# Mutating an antibody Fv against a DUF6970 domain-containing protein

Target, a DUF6970 domain-containing protein: MKYILLMSAGLMIFAACNKSGKITGGSACIKGKVTDFRSGTEICSSGATVKQYTFQSQNVYVFDQGTCGADFARPVLHENCDTLGFLGGIAGNGAINGQHFYDNATYVSTIWSN

Starting Fv, with heavy (H:) and light (L:) chains each numbered sequentially: VH: QVQLVQSGAEVKKPGSSVKVSCKASGYKMFLPFMHWVRQAPGQGLEWIGYIFLFADYTEYNQKFKDKATITADESTNTAYMELSSLRSEDTAVYYCAREDTSGFYWGQGTLVTVSS VL: DIQMTQSPSTLSASVGDRVTITCSASSSVGSPHWYQQKPGKAPKLLIYTKSKLDSGVPARFSGSGSGTEFTLTISSLQPDDFATYYCHQSDNFLWTFGQGTKVEVK

Backbone model:
Amino acid sequence: MKYILLMSAGLMIFAACNKSGKITGGSACIKGKVTDFRSGTEICSSGATVKQYTFQSQNVYVFDQGTCGADFARPVLHENCDTLGFLGGIAGNGAINGQHFYDNATYVSTIWSN
Amino acid sequence: QVQLVQSGAEVKKPGSSVKVSCKASGYKMFLPFMHWVRQAPGQGLEWIGYIFLFADYTEYNQKFKDKATITADESTNTAYMELSSLRSEDTAVYYCAREDTSGFYWGQGTLVTVSS
Amino acid sequence: DIQMTQSPSTLSASVGDRVTITCSASSSVGSPHWYQQKPGKAPKLLIYTKSKLDSGVPARFSGSGSGTEFTLTISSLQPDDFATYYCHQSDNFLWTFGQGTKVEVK
Repeated sequence: MKYILLMSAGLMIFAACNKSGKITGGSACIKGKVTDFRSGTEICSSGATVKQYTFQSQNVYVFDQGTCGADFARPVLHENCDTLGFLGGIAGNGAINGQHFYDNATYVSTIWSN
Repeated sequence: QVQLVQSGAEVKKPGSSVKVSCKASGYKMFLPFMHWVRQAPGQGLEWIGYIFLFADYTEYNQKFKDKATITADESTNTAYMELSSLRSEDTAVYYCAREDTSGFYWGQGTLVTVSS
Repeated sequence: DIQMTQSPSTLSASVGDRVTITCSASSSVGSPHWYQQKPGKAPKLLIYTKSKLDSGVPARFSGSGSGTEFTLTISSLQPDDFATYYCHQSDNFLWTFGQGTKVEVK
């Protein structure tokens, strides 16, 4: 994938542009989920991320749309693409299976960002 | 403007099924939660469940687990709720509702009447 | 399952009265929400996350509380405020509603 800054056109350049980051990790199904996520119209044009953590001795992935407007919940997926739960939302959920996620997860890497 | 537009009223016989639709505009349904809620005549609000389409995930109130099936179609930006084995006590207004960090957005409601 | 219990079930009031509705949760909840509903209409969000007014909601509405006990207050009841009110909790995206409080003309 080419890394090209497309500053030549204003409107819709993002609709025609490549996403800014490579997908640098995750299983095949996680990479597919990242591809779907980054093509969504509801995510921020910059500041969206997919981050890998170790949680309960497993690889998990947090999908974050960014902070450009109304936030949605951040899904937490297992390496096999099963949904483990959701962080945030209007109630501010921080727990997955009754255990506070960020107190018990170890950051590994950011596998994609824009 | 976020808008949720539901399908029209239905009259059904006991034992049949019904599928209520909820079309979203002003946002894509892909990322937010879409909930379903019912209200029987003169009664309060009961939560049925939700779908989070990106994660292919549904969750149900245990009371409705064998009654309701929630689905969505990303290409039409439409959520659905199907009720099976209808009984007279399923007569209610059924609402779809979106949840995100900016608030809760409700459809206009769909009256489902179950009578012989 | 978190159970939400509203009190009172019915409240008779006059224009200008201060109206207070309470909502008790069976276990500690985050920041609940409050709705107004009129006959034949969808619920209308008034207050979200305990005390934040939704856009266009008059300042006479306020919310407070913590833990398991929450209140909705109407500081001076207006004719448009005769309706049914619901509390709502959304912790972990699992919704529960109070049974409702009908505010009717005295």

Every structure and binding outcome described here was computed rather than measured in an experiment.

## Variant 1: H:Lys28

Threonine in place of H:Lys28 left predicted binding about the same, so the starting design remained the baseline. Both CDR-H1 residues lay against target Glu42 and hydrogen-bonded to it through their backbone. Threonine added a side-chain bond, perhaps offset by bonds lost elsewhere to target Thr83 and Asp71.

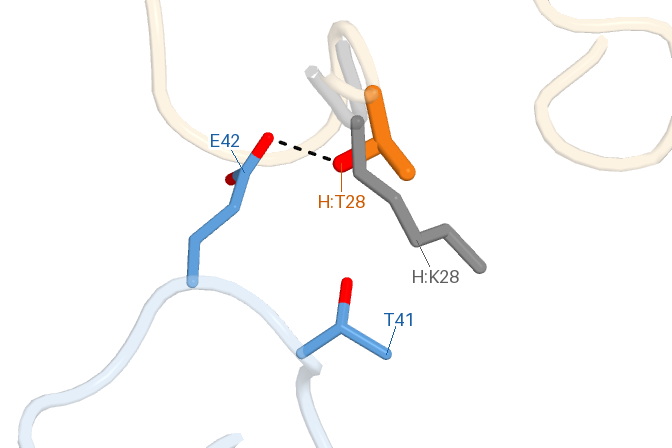
Threonine (orange) in place of H:Lys28 (gray), with target Thr41 and Glu42 (blue). These views use one predicted model apiece and draw its polar contacts as dashes; a bond that most other predictions lack is treated as absent in the text.

## Variant 2: H:Thr101

Phenylalanine in place of H:Thr101 was predicted to be tolerated, but was not kept. In CDR-H3, threonine had hydrogen-bonded to the backbone of target Asp71. The ring instead rested against target Gly69, Asp71 and Phe72, apparently an even exchange of polar bonds for packing.

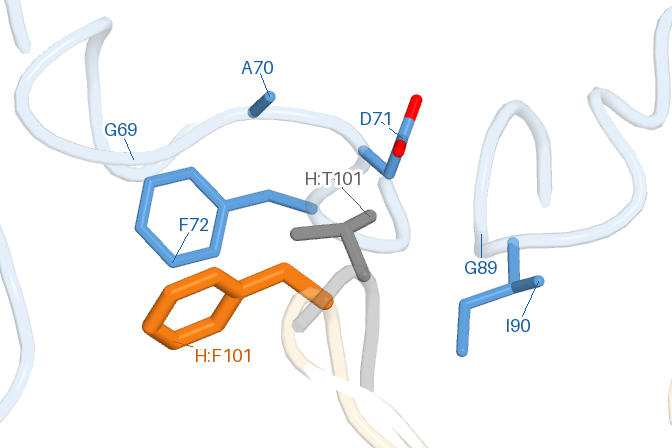
Phenylalanine in place of H:Thr101, with target Gly69, Asp71 and Phe72.

## Variant 3: L:Phe93

With tyrosine in place of L:Phe93, predicted binding was similar and the baseline stood. The CDR-L3 ring still met target Ala73 and Phe86, traded Gly89 for Asn93, and hydrogen-bonded to the Gly88 backbone. That bond may only have repaid the cost of removing water from the hydroxyl.

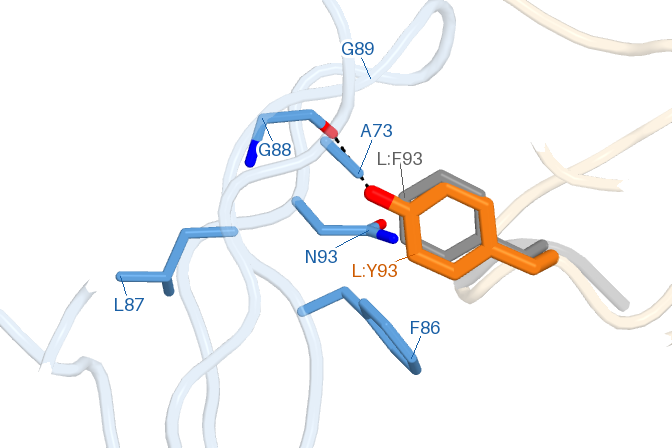
Tyrosine in place of L:Phe93, with target Ala73, Phe86, Gly88 and Asn93.

## Variant 4: H:Phe54

Leucine in place of H:Phe54 was predicted to bind far worse and was dropped. The CDR-H2 phenylalanine had nestled among target Phe37, Phe63 and Pro75, its backbone bonded to Lys33. Leucine reached only target Asp36 and Phe37, suggesting that a smaller hydrophobic group could not fill this aromatic site.

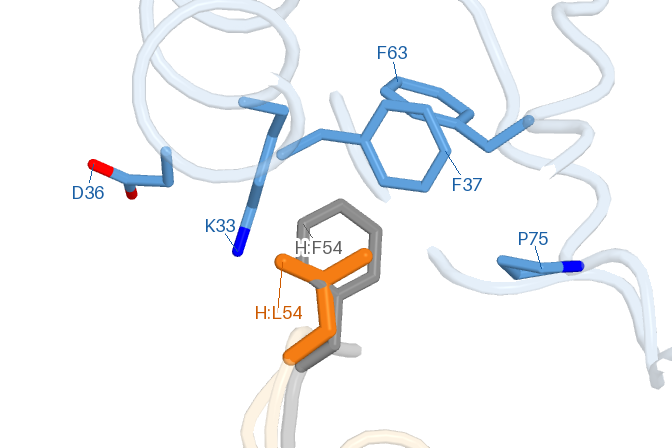
Leucine in place of H:Phe54, with target Phe37, Phe63 and Pro75.

## Variant 5: H:Phe54

Isoleucine in place of H:Phe54 was expected to reduce affinity sharply and was discarded. The complex could not be modelled reliably, leaving its contacts unknown. Losing the ring that had met target Phe37 and Phe63 was a plausible cause.

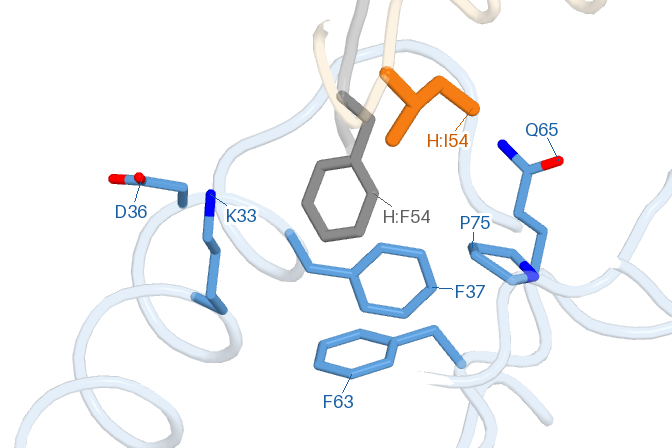
Isoleucine in place of H:Phe54, with target Phe37, Phe63 and Pro75.

## Variant 6: H:Phe104

Isoleucine in place of H:Phe104 was predicted to be neutral, leaving the baseline unchanged. Both side chains touched target Ile90, so this CDR-H3 contact seemed not to require an aromatic ring.

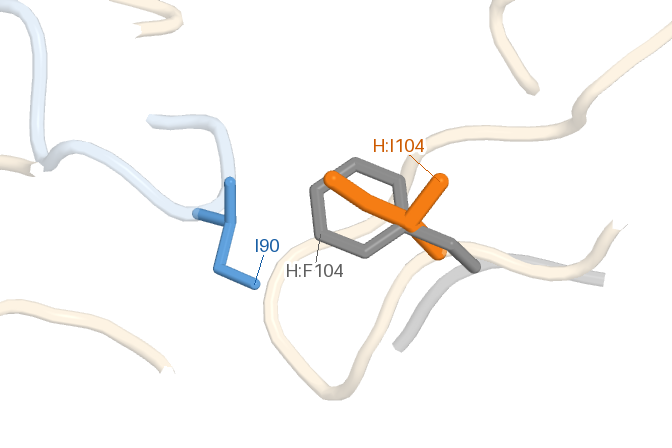
Isoleucine in place of H:Phe104, with target Ile90.

## Variant 7: H:Tyr27

Predicted binding hardly moved with lysine in place of H:Tyr27, and the mutation was not retained. Either CDR-H1 residue only grazed target Glu42. H:Arg98 gained a salt bridge to that glutamate, possibly balanced by H:Leu31 and H:Pro32 losing contact with target Phe72.

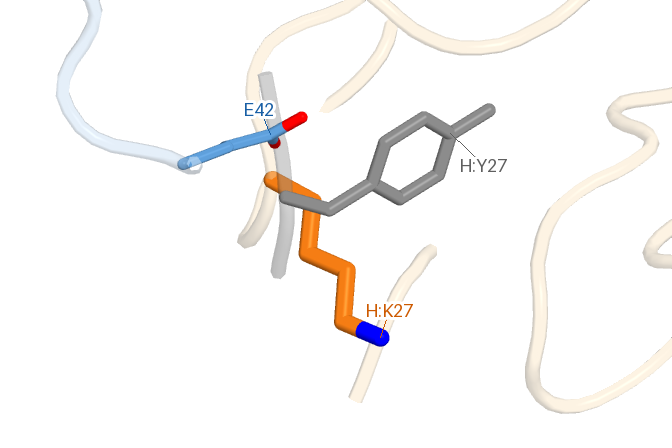
Lysine in place of H:Tyr27, with target Glu42.

## Variant 8: L:Phe93

Leucine in place of L:Phe93 was predicted to bind worse and was set aside. It kept contact with target Phe86 but lost Ala73 and Gly89. Since tyrosine had been tolerated, a broad ring probably spanned this surface better.

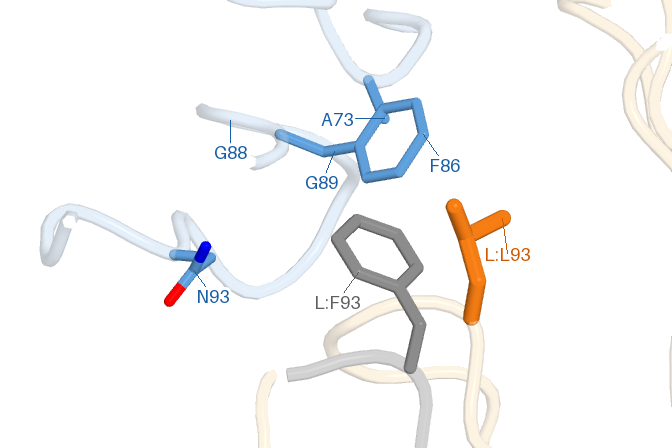
Leucine in place of L:Phe93, with target Ala73, Phe86 and Gly89.

## Variant 9: H:Arg98

Phenylalanine in place of H:Arg98 made little difference to expected affinity, and the baseline held. Arginine, at the base of CDR-H3, had only brushed target Phe72, and phenylalanine found no consistent partner. There was apparently little direct contact to lose.

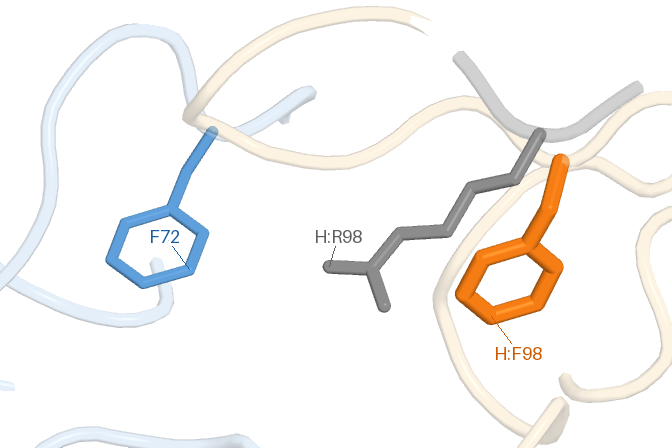
Phenylalanine in place of H:Arg98, with target Phe72.

## Variant 10: H:Phe33

Tyrosine in place of H:Phe33 was predicted to be severely damaging and was rejected. The CDR-H1 phenylalanine had pressed against target Ala73 and Phe86, whereas tyrosine scarcely reached Ala73. This nonpolar spot may have offered the hydroxyl neither room nor a bonding partner.

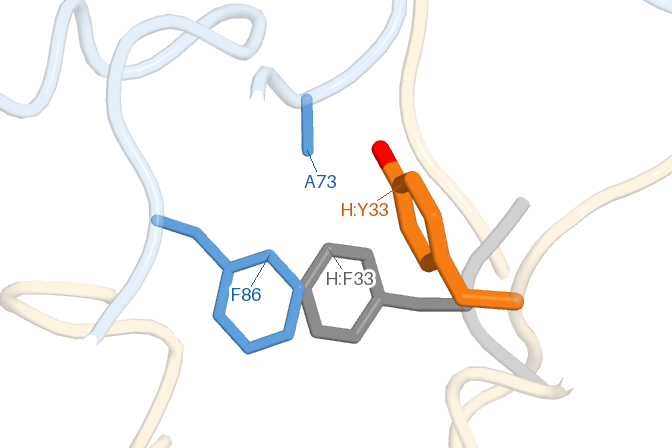
Tyrosine in place of H:Phe33, with target Ala73 and Phe86.

## Variant 11: H:Phe54

With valine in place of H:Phe54, predicted binding was far weaker, and the baseline stayed. No dependable binding geometry emerged. Like leucine and isoleucine, valine presumably lacked the reach and flat face that had suited target Phe37, Phe63 and Pro75.

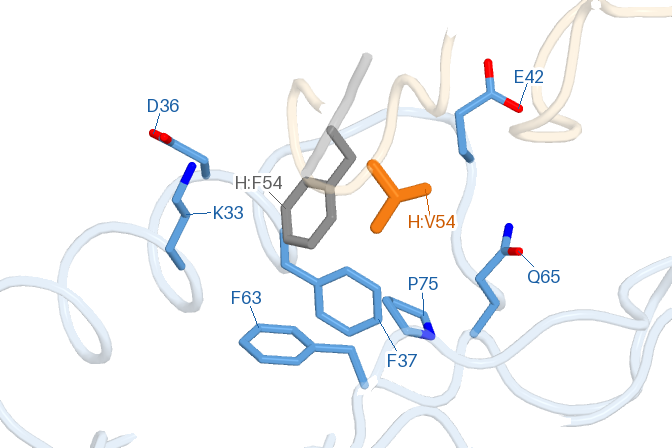
Valine in place of H:Phe54, with target Phe37, Phe63 and Pro75.

## Variant 12: H:Ala55

Arginine in place of H:Ala55 was expected to reduce affinity greatly and was dropped. The CDR-H2 alanine had fitted against target Thr83 and Phe86, its backbone bonded to Thr83. A long, charged side chain may not have fitted there, although the model was too uncertain to show this.

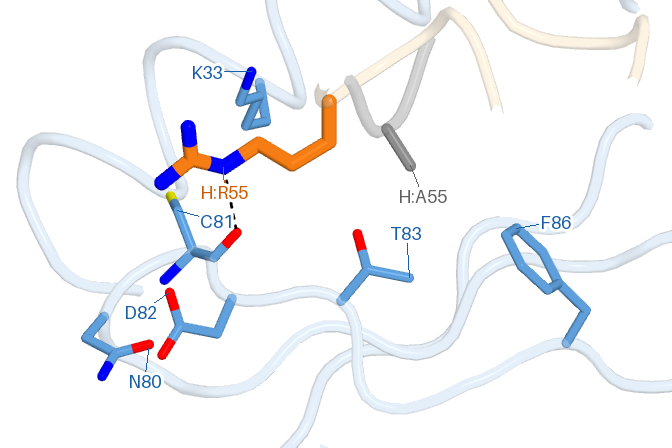
Arginine in place of H:Ala55, with target Lys33, Thr83 and Phe86.

## Variant 13: H:Phe52

Tryptophan in place of H:Phe52 was predicted to bind much worse and was not kept. Both CDR-H2 rings met target Pro75 and Phe86, though H:Tyr57 lost its packing with target Thr83, as did H:Lys28 with target Glu42. Extra bulk may have shifted the fit, but the contacts did not explain so large a drop.

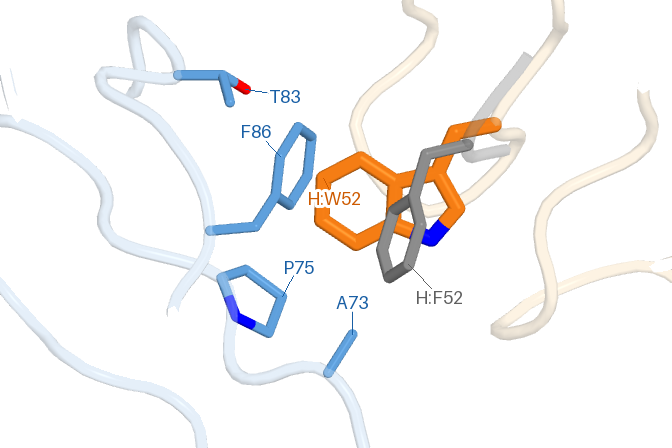
Tryptophan in place of H:Phe52, with target Pro75, Thr83 and Phe86.

## Variant 14: H:Phe104

Valine in place of H:Phe104 was predicted to be tolerated, without displacing the baseline. Even this small hydrophobic residue maintained contact with target Ile90. H:Glu99, H:Asp100 and L:Thr49 gained hydrogen bonds to that residue's backbone while H:Ala55 lost its bond to target Thr83, with no net predicted benefit.

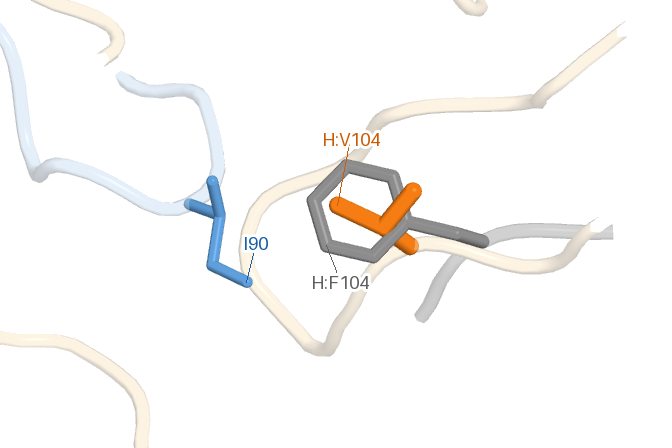
Valine in place of H:Phe104, with target Ile90.

## Variant 15: H:Asp100

Arginine in place of H:Asp100 was predicted to bind better, and this variant became the baseline. The CDR-H3 aspartate had leaned on target Phe72, while arginine only skimmed target Ile90, so its own contacts did not explain the gain.

Elsewhere, H:Phe30 reached target Asp36, H:Leu31 met target Gln65, and H:Glu99 bonded to the target Ile90 backbone. H:Leu31 and H:Pro32 left target Phe72, and H:Thr101 lost its backbone bond to target Asp71. Reversing a negative charge may have suited a site bearing several acidic residues.

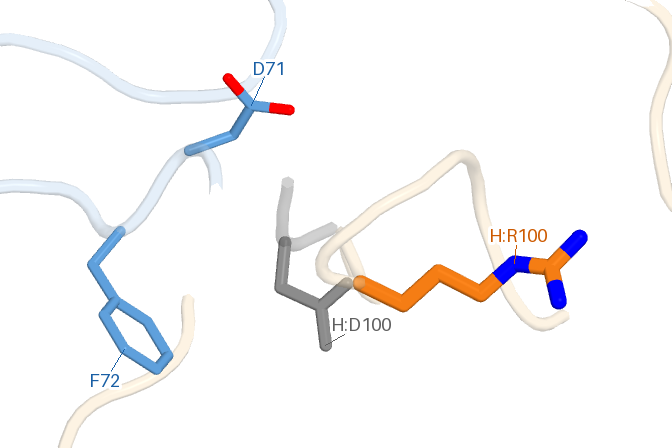
Arginine in place of H:Asp100, with target Asp71 and Phe72.

## Variant 16: H:Pro32

Histidine in place of H:Pro32, added to the baseline carrying H:Arg100, was expected to enhance affinity and was kept. This CDR-H1 proline no longer had a stable target contact, whereas histidine hydrogen-bonded to target Glu42. Supplying a donor that proline lacks probably outweighed the packing lost between H:Thr101 and target Gly69 and Phe72, and between L:Phe93 and target Ala73.

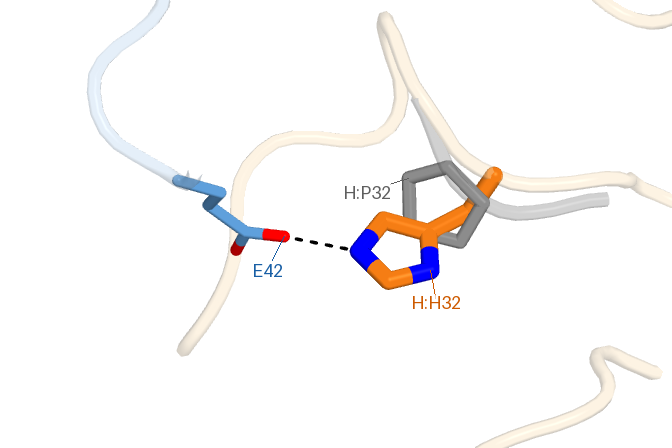
Histidine in place of H:Pro32, with target Glu42.

## The final design and what the predictions favored

The best design carried arginine in place of H:Asp100 and histidine in place of H:Pro32, and was predicted to bind far better than the starting Fv.

Final sequence: VH: QVQLVQSGAEVKKPGSSVKVSCKASGYKMFLHFMHWVRQAPGQGLEWIGYIFLFADYTEYNQKFKDKATITADESTNTAYMELSSLRSEDTAVYYCARERTSGFYWGQGTLVTVSS VL: DIQMTQSPSTLSASVGDRVTITCSASSSVGSPHWYQQKPGKAPKLLIYTKSKLDSGVPARFSGSGSGTEFTLTISSLQPDDFATYYCHQSDNFLWTFGQGTKVEVK

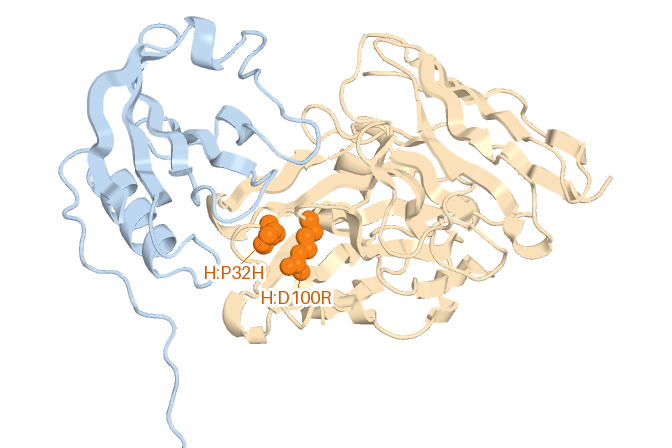
The final complex, with the target pale blue, the binder pale orange, and H:His32 and H:Arg100 as orange spheres.

The predictions favored an aromatic core. H:Phe54 sat among target Phe37, Phe63 and Pro75, while H:Phe33, H:Phe52 and L:Phe93 gathered around target Phe86, joined by H:Tyr50, H:Tyr57 and the small H:Ala55. Phenylalanine was preferred over every replacement tried at H:33, H:52 and H:54. L:93 accepted either phenylalanine or tyrosine, and H:104 covered target Ile90 with any of the hydrophobic residues tried.

Around that core, the predicted gains came from arginine at H:100 and a hydrogen-bond partner for target Glu42 at H:32, the latter tested only alongside the former. Extra hydrogen bonds elsewhere did not reliably help. The predictions argued against aliphatic residues at H:54 or L:93, a ring hydroxyl at H:33, a larger ring at H:52, and a long, charged side chain at H:55.